# Side-chain substitutions in a minibinder against a helix-turn-helix protein

A histidine flanked by hydrophobic side chains marks the binding site on the target, a helix-turn-helix type 11 domain-containing protein from Bacteroidota. All structures and binding outcomes here are computed predictions, not assay measurements.

Target sequence: MDELKPLDIAHRFIRRLHCESTGTRGELARHLGITPAWVNTYKNKIEELYKVNIQYCRKRETYFVSEDDRKKLPPPYLE

Starting 73-residue minibinder: QSLSAEDLAFLERALRYFGSLAPLLVYINPEAADRVVERMRRIVERNPNLSPRLRRNFERFYREYLRIKRERA

The predicted pose of the binder on its target:
Amino acid sequence: MDELKPLDIAHRFIRRLHCESTGTRGELARHLGITPAWVNTYKNKIEELYKVNIQYCRKRETYFVSEDDRKKLPPPYLE
Amino acid sequence: QSLSAEDLAFLERALRYFGSLAPLLVYINPEAADRVVERMRRIVERNPNLSPRLRRNFERFYREYLRIKRERA
Repeated sequence: MDELKPLDIAHRFIRRLHCESTGTRGELARHLGITPAWVNTYKNKIEELYKVNIQYCRKRETYFVSEDDRKKLPPPYLE
Repeated sequence: QSLSAEDLAFLERALRYFGSLAPLLVYINPEAADRVVERMRRIVERNPNLSPRLRRNFERFYREYLRIKRERA
């Protein structure tokens, strides 16, 4: 069992938020290898921890954060 | 004991993620966080010659982990 898998999933979610390229909840779930319900769980935990509001744009089919909230997130790539 | 390539890879992967992401693992899966921290602690404990950078990164991570565990207790 890979105990670091939840971090990999969260990092990939956050990276896609920075790029505004998540897709719909179902598409993101498939990309991350988790259920759509778990996408909501990761979303809520990211919002709670980093004090951000993750919004959804129906026209662009992506989750996103405001420019101000983006600065509160971990960087999209590890240093 | 010498530091195996597997132990080093695990420690570096965990510390890379545990920089800005460390609190998130405790929020998402506290049992996994506990297992990861214990594994890291054993690696650090068994390897007194660990690089100062890796040891310092682990100590920083461990303090943050304990802080979050107290806040959620």

The binder's first helix supplies most of the starting interface. Its Tyr17 and Leu21 meet the target's His11, while its Leu24, Tyr27 and Ile28 lie along the target helix bearing Lys45 and Leu49. Each trial modifies the working design, the best so far, and is compared with it.

## Trial 1: R16F+I28F

R16F+I28F is expected to hurt binding. In the starting binder, Arg16 rests on target Leu78, and Ile28 on target Tyr42 and Lys45. The variant cannot be placed reliably, so contacts do not reveal which phenylalanine is unwelcome.

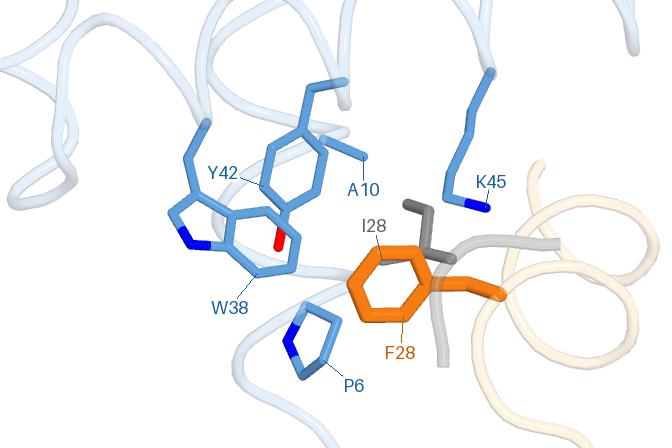
I28F near target Trp38, Tyr42 and Lys45, with the old side chain gray, the new one orange and target residues blue. Each close-up shows one of several predicted models, with close polar atoms joined by dashes; the discussion ignores those that don't recur across predictions.

## Trial 2: A9R+L21Y

A9R+L21Y scores above the start and becomes the working design. Binder Tyr21 keeps the leucine's contacts with target His11 and Pro74, reaches Ile14 and Leu78, and hydrogen-bonds to the Pro75 backbone. Binder position 9 makes no lasting contact before or after, so the tyrosine's ring and hydroxyl are the likelier source of the gain, although neither substitution is tested alone.

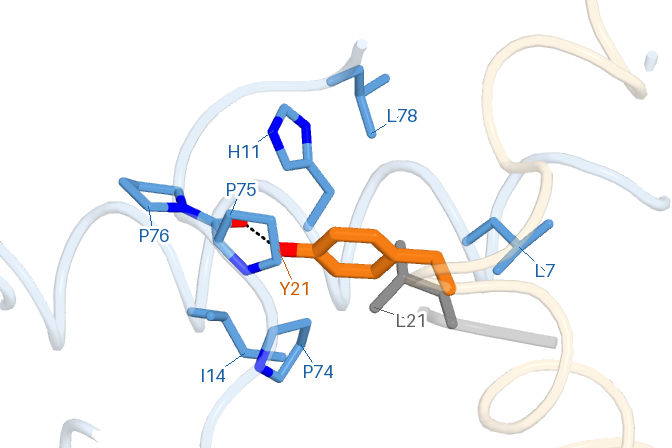
L21Y among target His11, Ile14, Pro74 and Pro75.

## Trial 3: Y27L+N29P

Y27L+N29P is predicted to be harmful. Binder Leu27 retains target Lys45 and Leu49 but trades Glu48 for Pro6, while Pro29, in the loop after the first helix, makes no stable contact. The binder's Tyr17 also leaves target Leu78, and its Pro23 leaves target Leu49. Proline's restricted backbone may disturb how the helix sits.

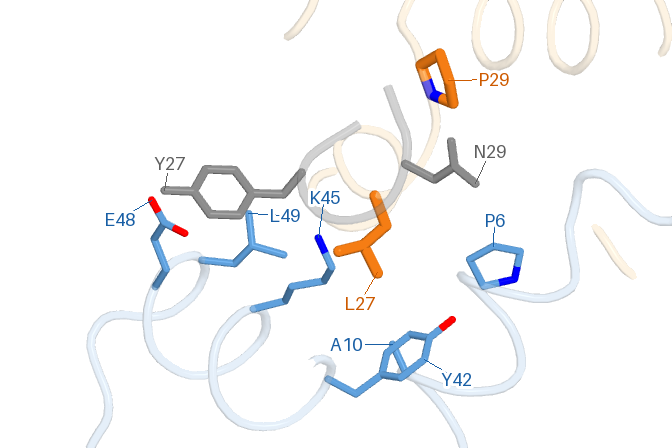
Y27L+N29P beside target Pro6, Lys45, Glu48 and Leu49.

## Trial 4: L25V+R39T

L25V+R39T scores below the working design. The binder's shorter Val25 holds target Leu7 but loses Pro6. On the binder's second helix, Thr39 gains a hydrogen bond to target Glu3, while Arg35 loses its salt bridge to that glutamate. The new interactions apparently do not repay the losses.

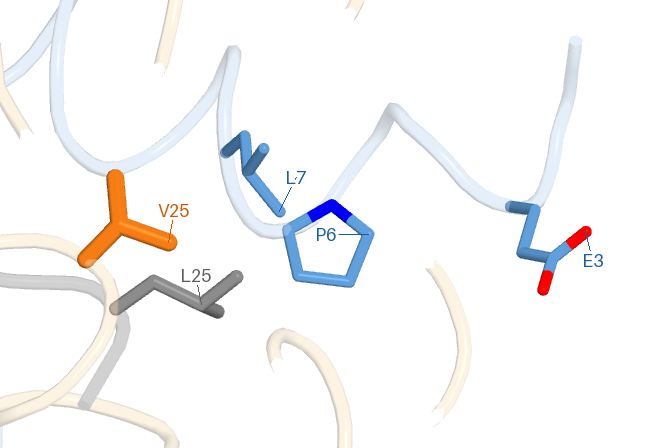
L25V with target Glu3, Pro6 and Leu7.

## Trial 5: A14L+S20E+Y21L+L25Y

A14L+S20E+Y21L+L25Y is predicted to be severely damaging, and no dependable binding mode emerges. The binder gives up the tyrosine that bonds to target Pro75, adds bulk where it faced target Leu4, Pro6 and Leu7, and adds negative charge where it met target Pro74. Any of these could contribute.

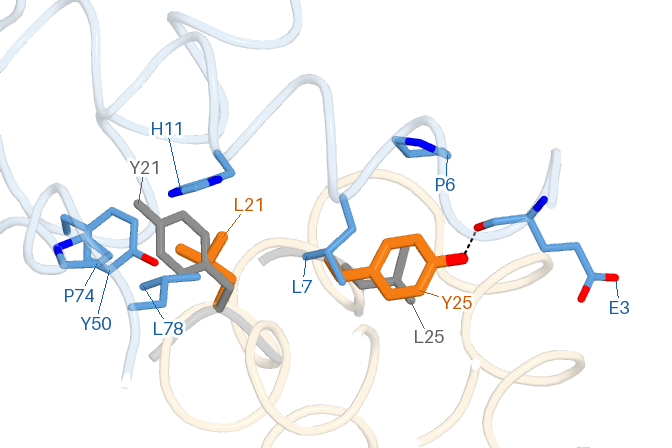
Y21L+L25Y near target Pro6, Leu7, His11 and Pro74.

## Trial 6: S20I+Y21L

The pair S20I+Y21L is expected to hurt. Binder Ile20 extends beyond target Pro74 to Pro75 and Leu78, but binder Leu21, despite reaching target Leu7, loses Ile14, Leu78 and the hydrogen bond to Pro75. Together with trial 2, this suggests that the site suits tyrosine better than leucine.

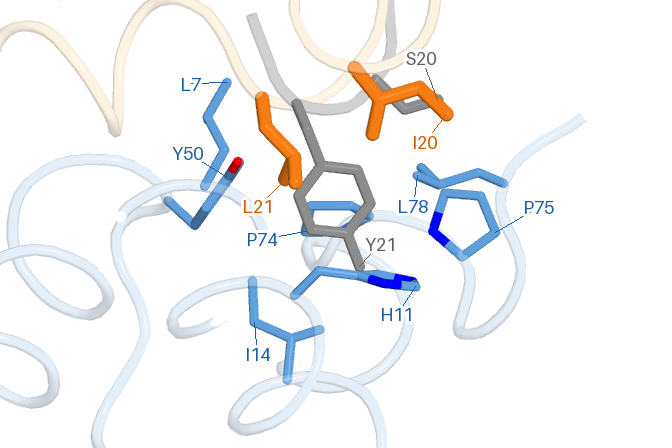
S20I+Y21L alongside target His11, Ile14, Pro75 and Leu78.

## Trial 7: A14G+F18M+S20R+Y27L

A14G+F18M+S20R+Y27L is predicted to be highly advantageous, and all four substitutions are carried forward. Where serine met only target Pro74, binder Arg20 lies across Pro74, Pro75 and Leu78 and hydrogen-bonds to the backbone of Pro75 and Tyr77. Arginine plausibly suits this loop because its long stem can pack while its tip donates to exposed carbonyls.

The binder's flexible Met18 engages target Leu7, whereas phenylalanine had no consistent partner. Binder Gly14 only grazes target Leu4, and binder Leu27 keeps target Lys45 and Leu49 but releases Glu48. Meanwhile, binder Tyr21 moves its hydrogen bond to target His11. No single substitution can take the credit, but Y27L, part of the losing pair in trial 3, is evidently compatible with a large gain.

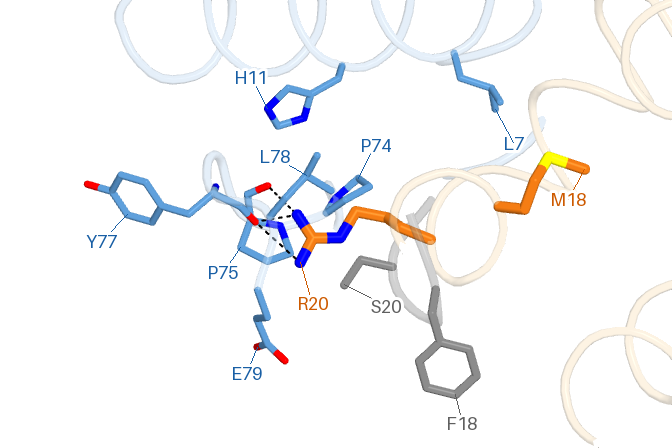
S20R+F18M with target Leu7, Pro74, Pro75, Tyr77 and Leu78.

## Trial 8: Y17M+L24Y+L27E+A32L

With Y17M+L24Y+L27E+A32L, the binder scores far below the new working design, and its placement is uncertain. Methionine cannot reproduce the hydroxyl bond from binder Tyr17 to target Asp8, and may cover target Leu4, Leu7, His11 and Leu78 less well. The binder also swaps two leucines on target Lys45 and Leu49 for a bulky ring and an acid, and enlarges second-helix position 32 near target Pro6.

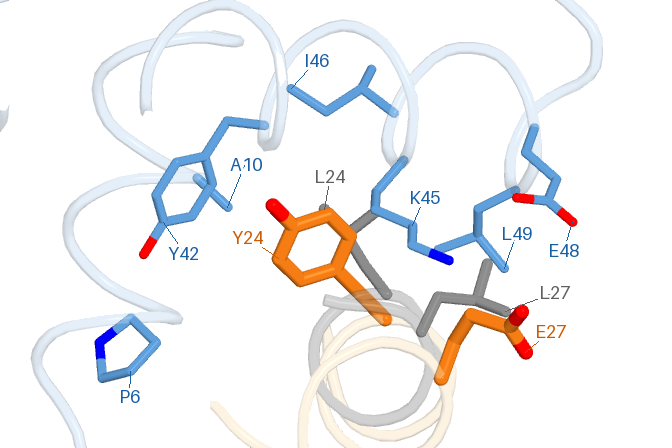
L24Y+L27E beside target Lys45, Ile46, Glu48 and Leu49.

## Trial 9: R20Q+I28N

R20Q+I28N is expected to hurt considerably. Binder Gln20 preserves the loop packing and the bond to target Pro75, but not the bond to Tyr77. Binder Asn28 keeps only target Lys45, losing the Trp38 and Tyr42 rings that isoleucine touched. A shorter donor and a poorer hydrophobic partner may both matter.

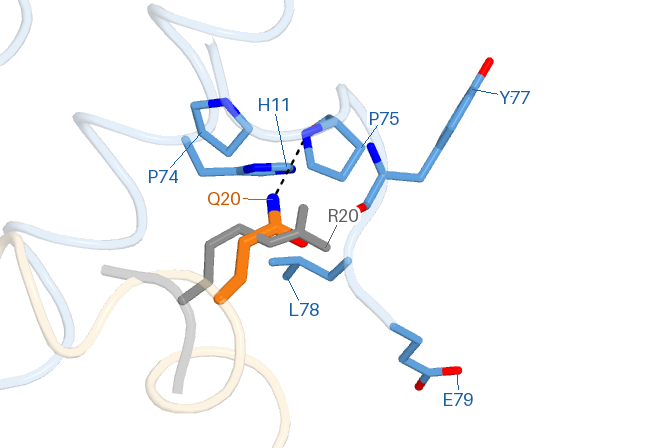
R20Q near target Pro74, Pro75, Tyr77 and Leu78.

## Trial 10: F10E+R16G

F10E+R16G is predicted to be very harmful. The binder loses Phe10's packing against target Glu3 and Leu4 and Arg16's hydrogen bond to the target Glu79 backbone, and its Arg20 detaches from target Pro75. Neither replacement holds a contact. The glutamate may be repelled by target Glu3, and glycine may loosen the first helix.

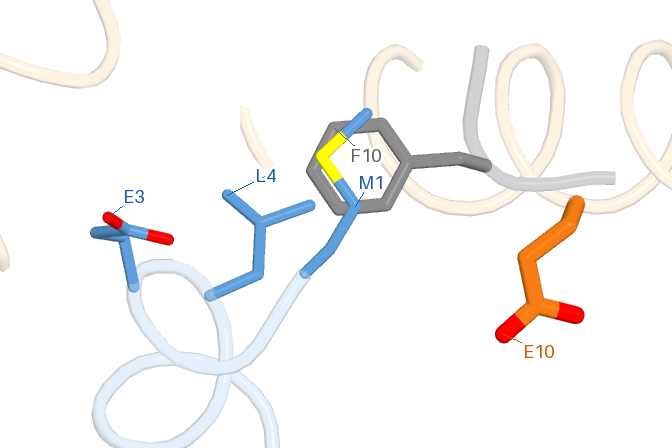
F10E next to target Met1, Glu3 and Leu4.

## Trial 11: M18F+N29M

The M18F+N29M variant scores far below the working design. Binder Phe18 still touches target Leu7, and the binder's loop residue Met29 trades a glancing contact with target Trp38 for packing against Pro6. These contacts do not explain so large a drop.

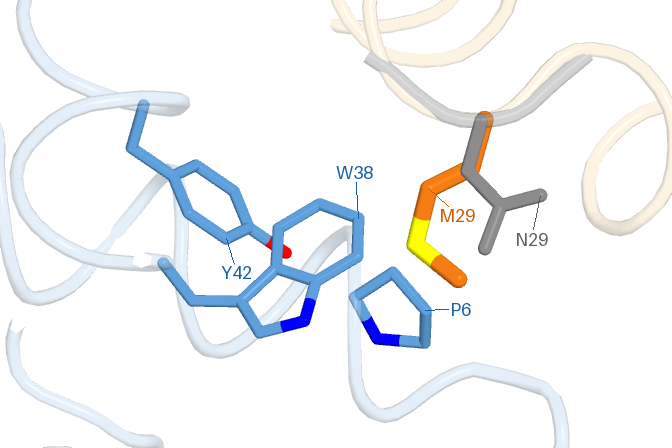
N29M with target Pro6, Trp38 and Tyr42.

## Trial 12: R9A+R20Q+Y21K+L24A

R9A+R20Q+Y21K+L24A is predicted to be strongly damaging, and the binder shifts on the target. Its Gln20 loses hold of the target loop, its Lys21 meets only target Pro75, and its Ala24 keeps only target Leu49. Binder position 9 had merely brushed target Met1. Because glutamine stayed on the loop in trial 9, its detachment here probably reflects the accompanying substitutions.

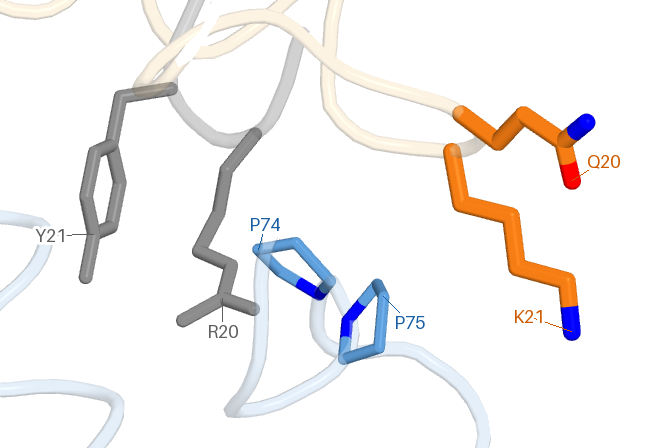
Y21K+R20Q near target Pro74 and Pro75, with the old binder superimposed on the new pose.

## Trial 13: R9S+R20T+Y21L+L24K

R9S+R20T+Y21L+L24K is expected to hurt greatly, and it yields no trustworthy complex. Binder position 9 is peripheral, but threonine at 20 probably lacks the reach to span the target loop, and leucine at 21 has no hydroxyl for target His11. Binder Lys24 also brings positive charge to a position that faced target Lys45, Ile46 and Leu49.

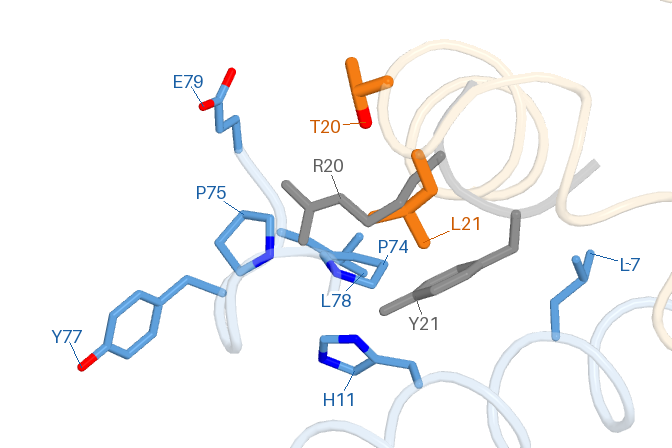
Y21L+R20T near target His11, Pro74, Pro75 and Tyr77, with the variant superimposed on the earlier design's pose.

## Trial 14: F10M+R20Y+L27I+V36A

The combination F10M+R20Y+L27I+V36A scores far below the working design, with no well-defined bound orientation. It removes binder Arg20 and trims binder Phe10 and Val36, which cover target Glu3 and Leu4 from separate helices. Those losses seem more consequential than the altered branching opposite target Lys45 and Leu49, but the effects cannot be separated.

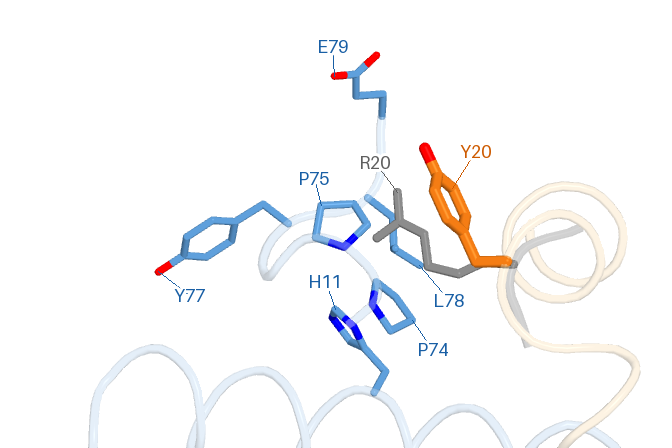
R20Y beside target Pro74, Pro75, Tyr77 and Leu78.

## Trial 15: M18I+R20F+Y21F+I28T

M18I+R20F+Y21F+I28T is predicted to be highly harmful. The bound structure is uncertain, but the binder's new phenylalanines lack the groups that bonded to target His11, Pro75 and Tyr77. Its branched Ile18 and more polar Thr28 may also fit less well against target Leu7 and Trp38, respectively.

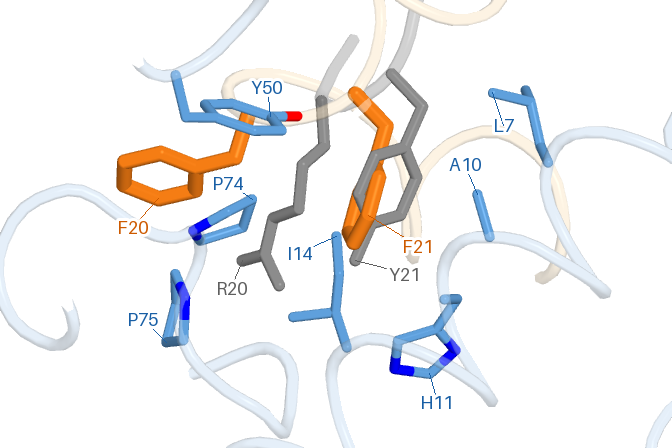
Y21F+R20F among target His11, Ile14, Pro74 and Pro75.

## Trial 16: G14L+Y21L+P23Y+I28D

G14L+Y21L+P23Y+I28D is expected to hurt severely, leaving the binder without a convincing placement. Possible causes include losing its Tyr21 bond to target His11, crowding target Leu4 and Leu49, and presenting an acid to target Trp38 and Tyr42.

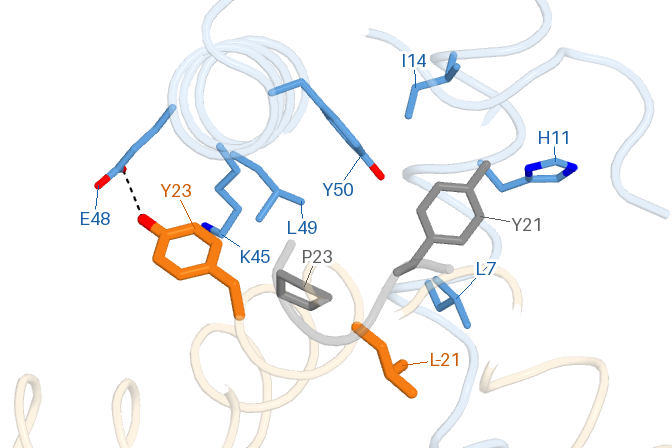
Y21L+P23Y with target His11, Ile14, Leu49 and Tyr50.

## What the target wants from a binder

The best design comes from trial 7. It carries A9R+A14G+F18M+S20R+L21Y+Y27L and scores far above the start.

Final sequence: QSLSAEDLRFLERGLRYMGRYAPLLVLINPEAADRVVERMRRIVERNPNLSPRLRRNFERFYREYLRIKRERA

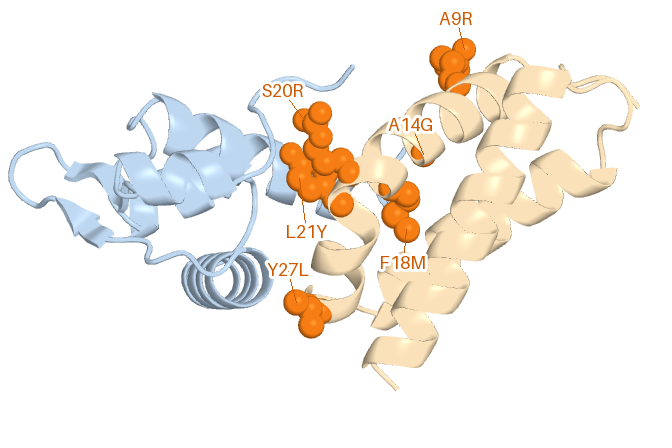
The final complex, with the target pale blue, the binder pale orange and side chains that differ from the start as orange spheres.

The predictions favor a binder helix that combines hydrophobic packing with well-placed hydrogen bonds. At its center, Tyr17 bonds to target Asp8, Tyr21 to target His11, and Arg20 to the backbone of target Pro75 and Tyr77, with Arg16 reaching the backbone of target Glu79.

Around these, the favored binder side chains are hydrophobic: Phe10 and Val36 over target Leu4, Met18 and Leu25 on target Leu7, Leu24 and Leu27 along target Lys45 and Leu49, and Ile28 against target Trp38 and Tyr42.

The predictions disfavor replacing the binder's Tyr17, Arg20 or Tyr21, or putting charged or small polar residues at its positions 10, 24, 27 and 28. Because every trial combines substitutions, each of these preferences remains an inference.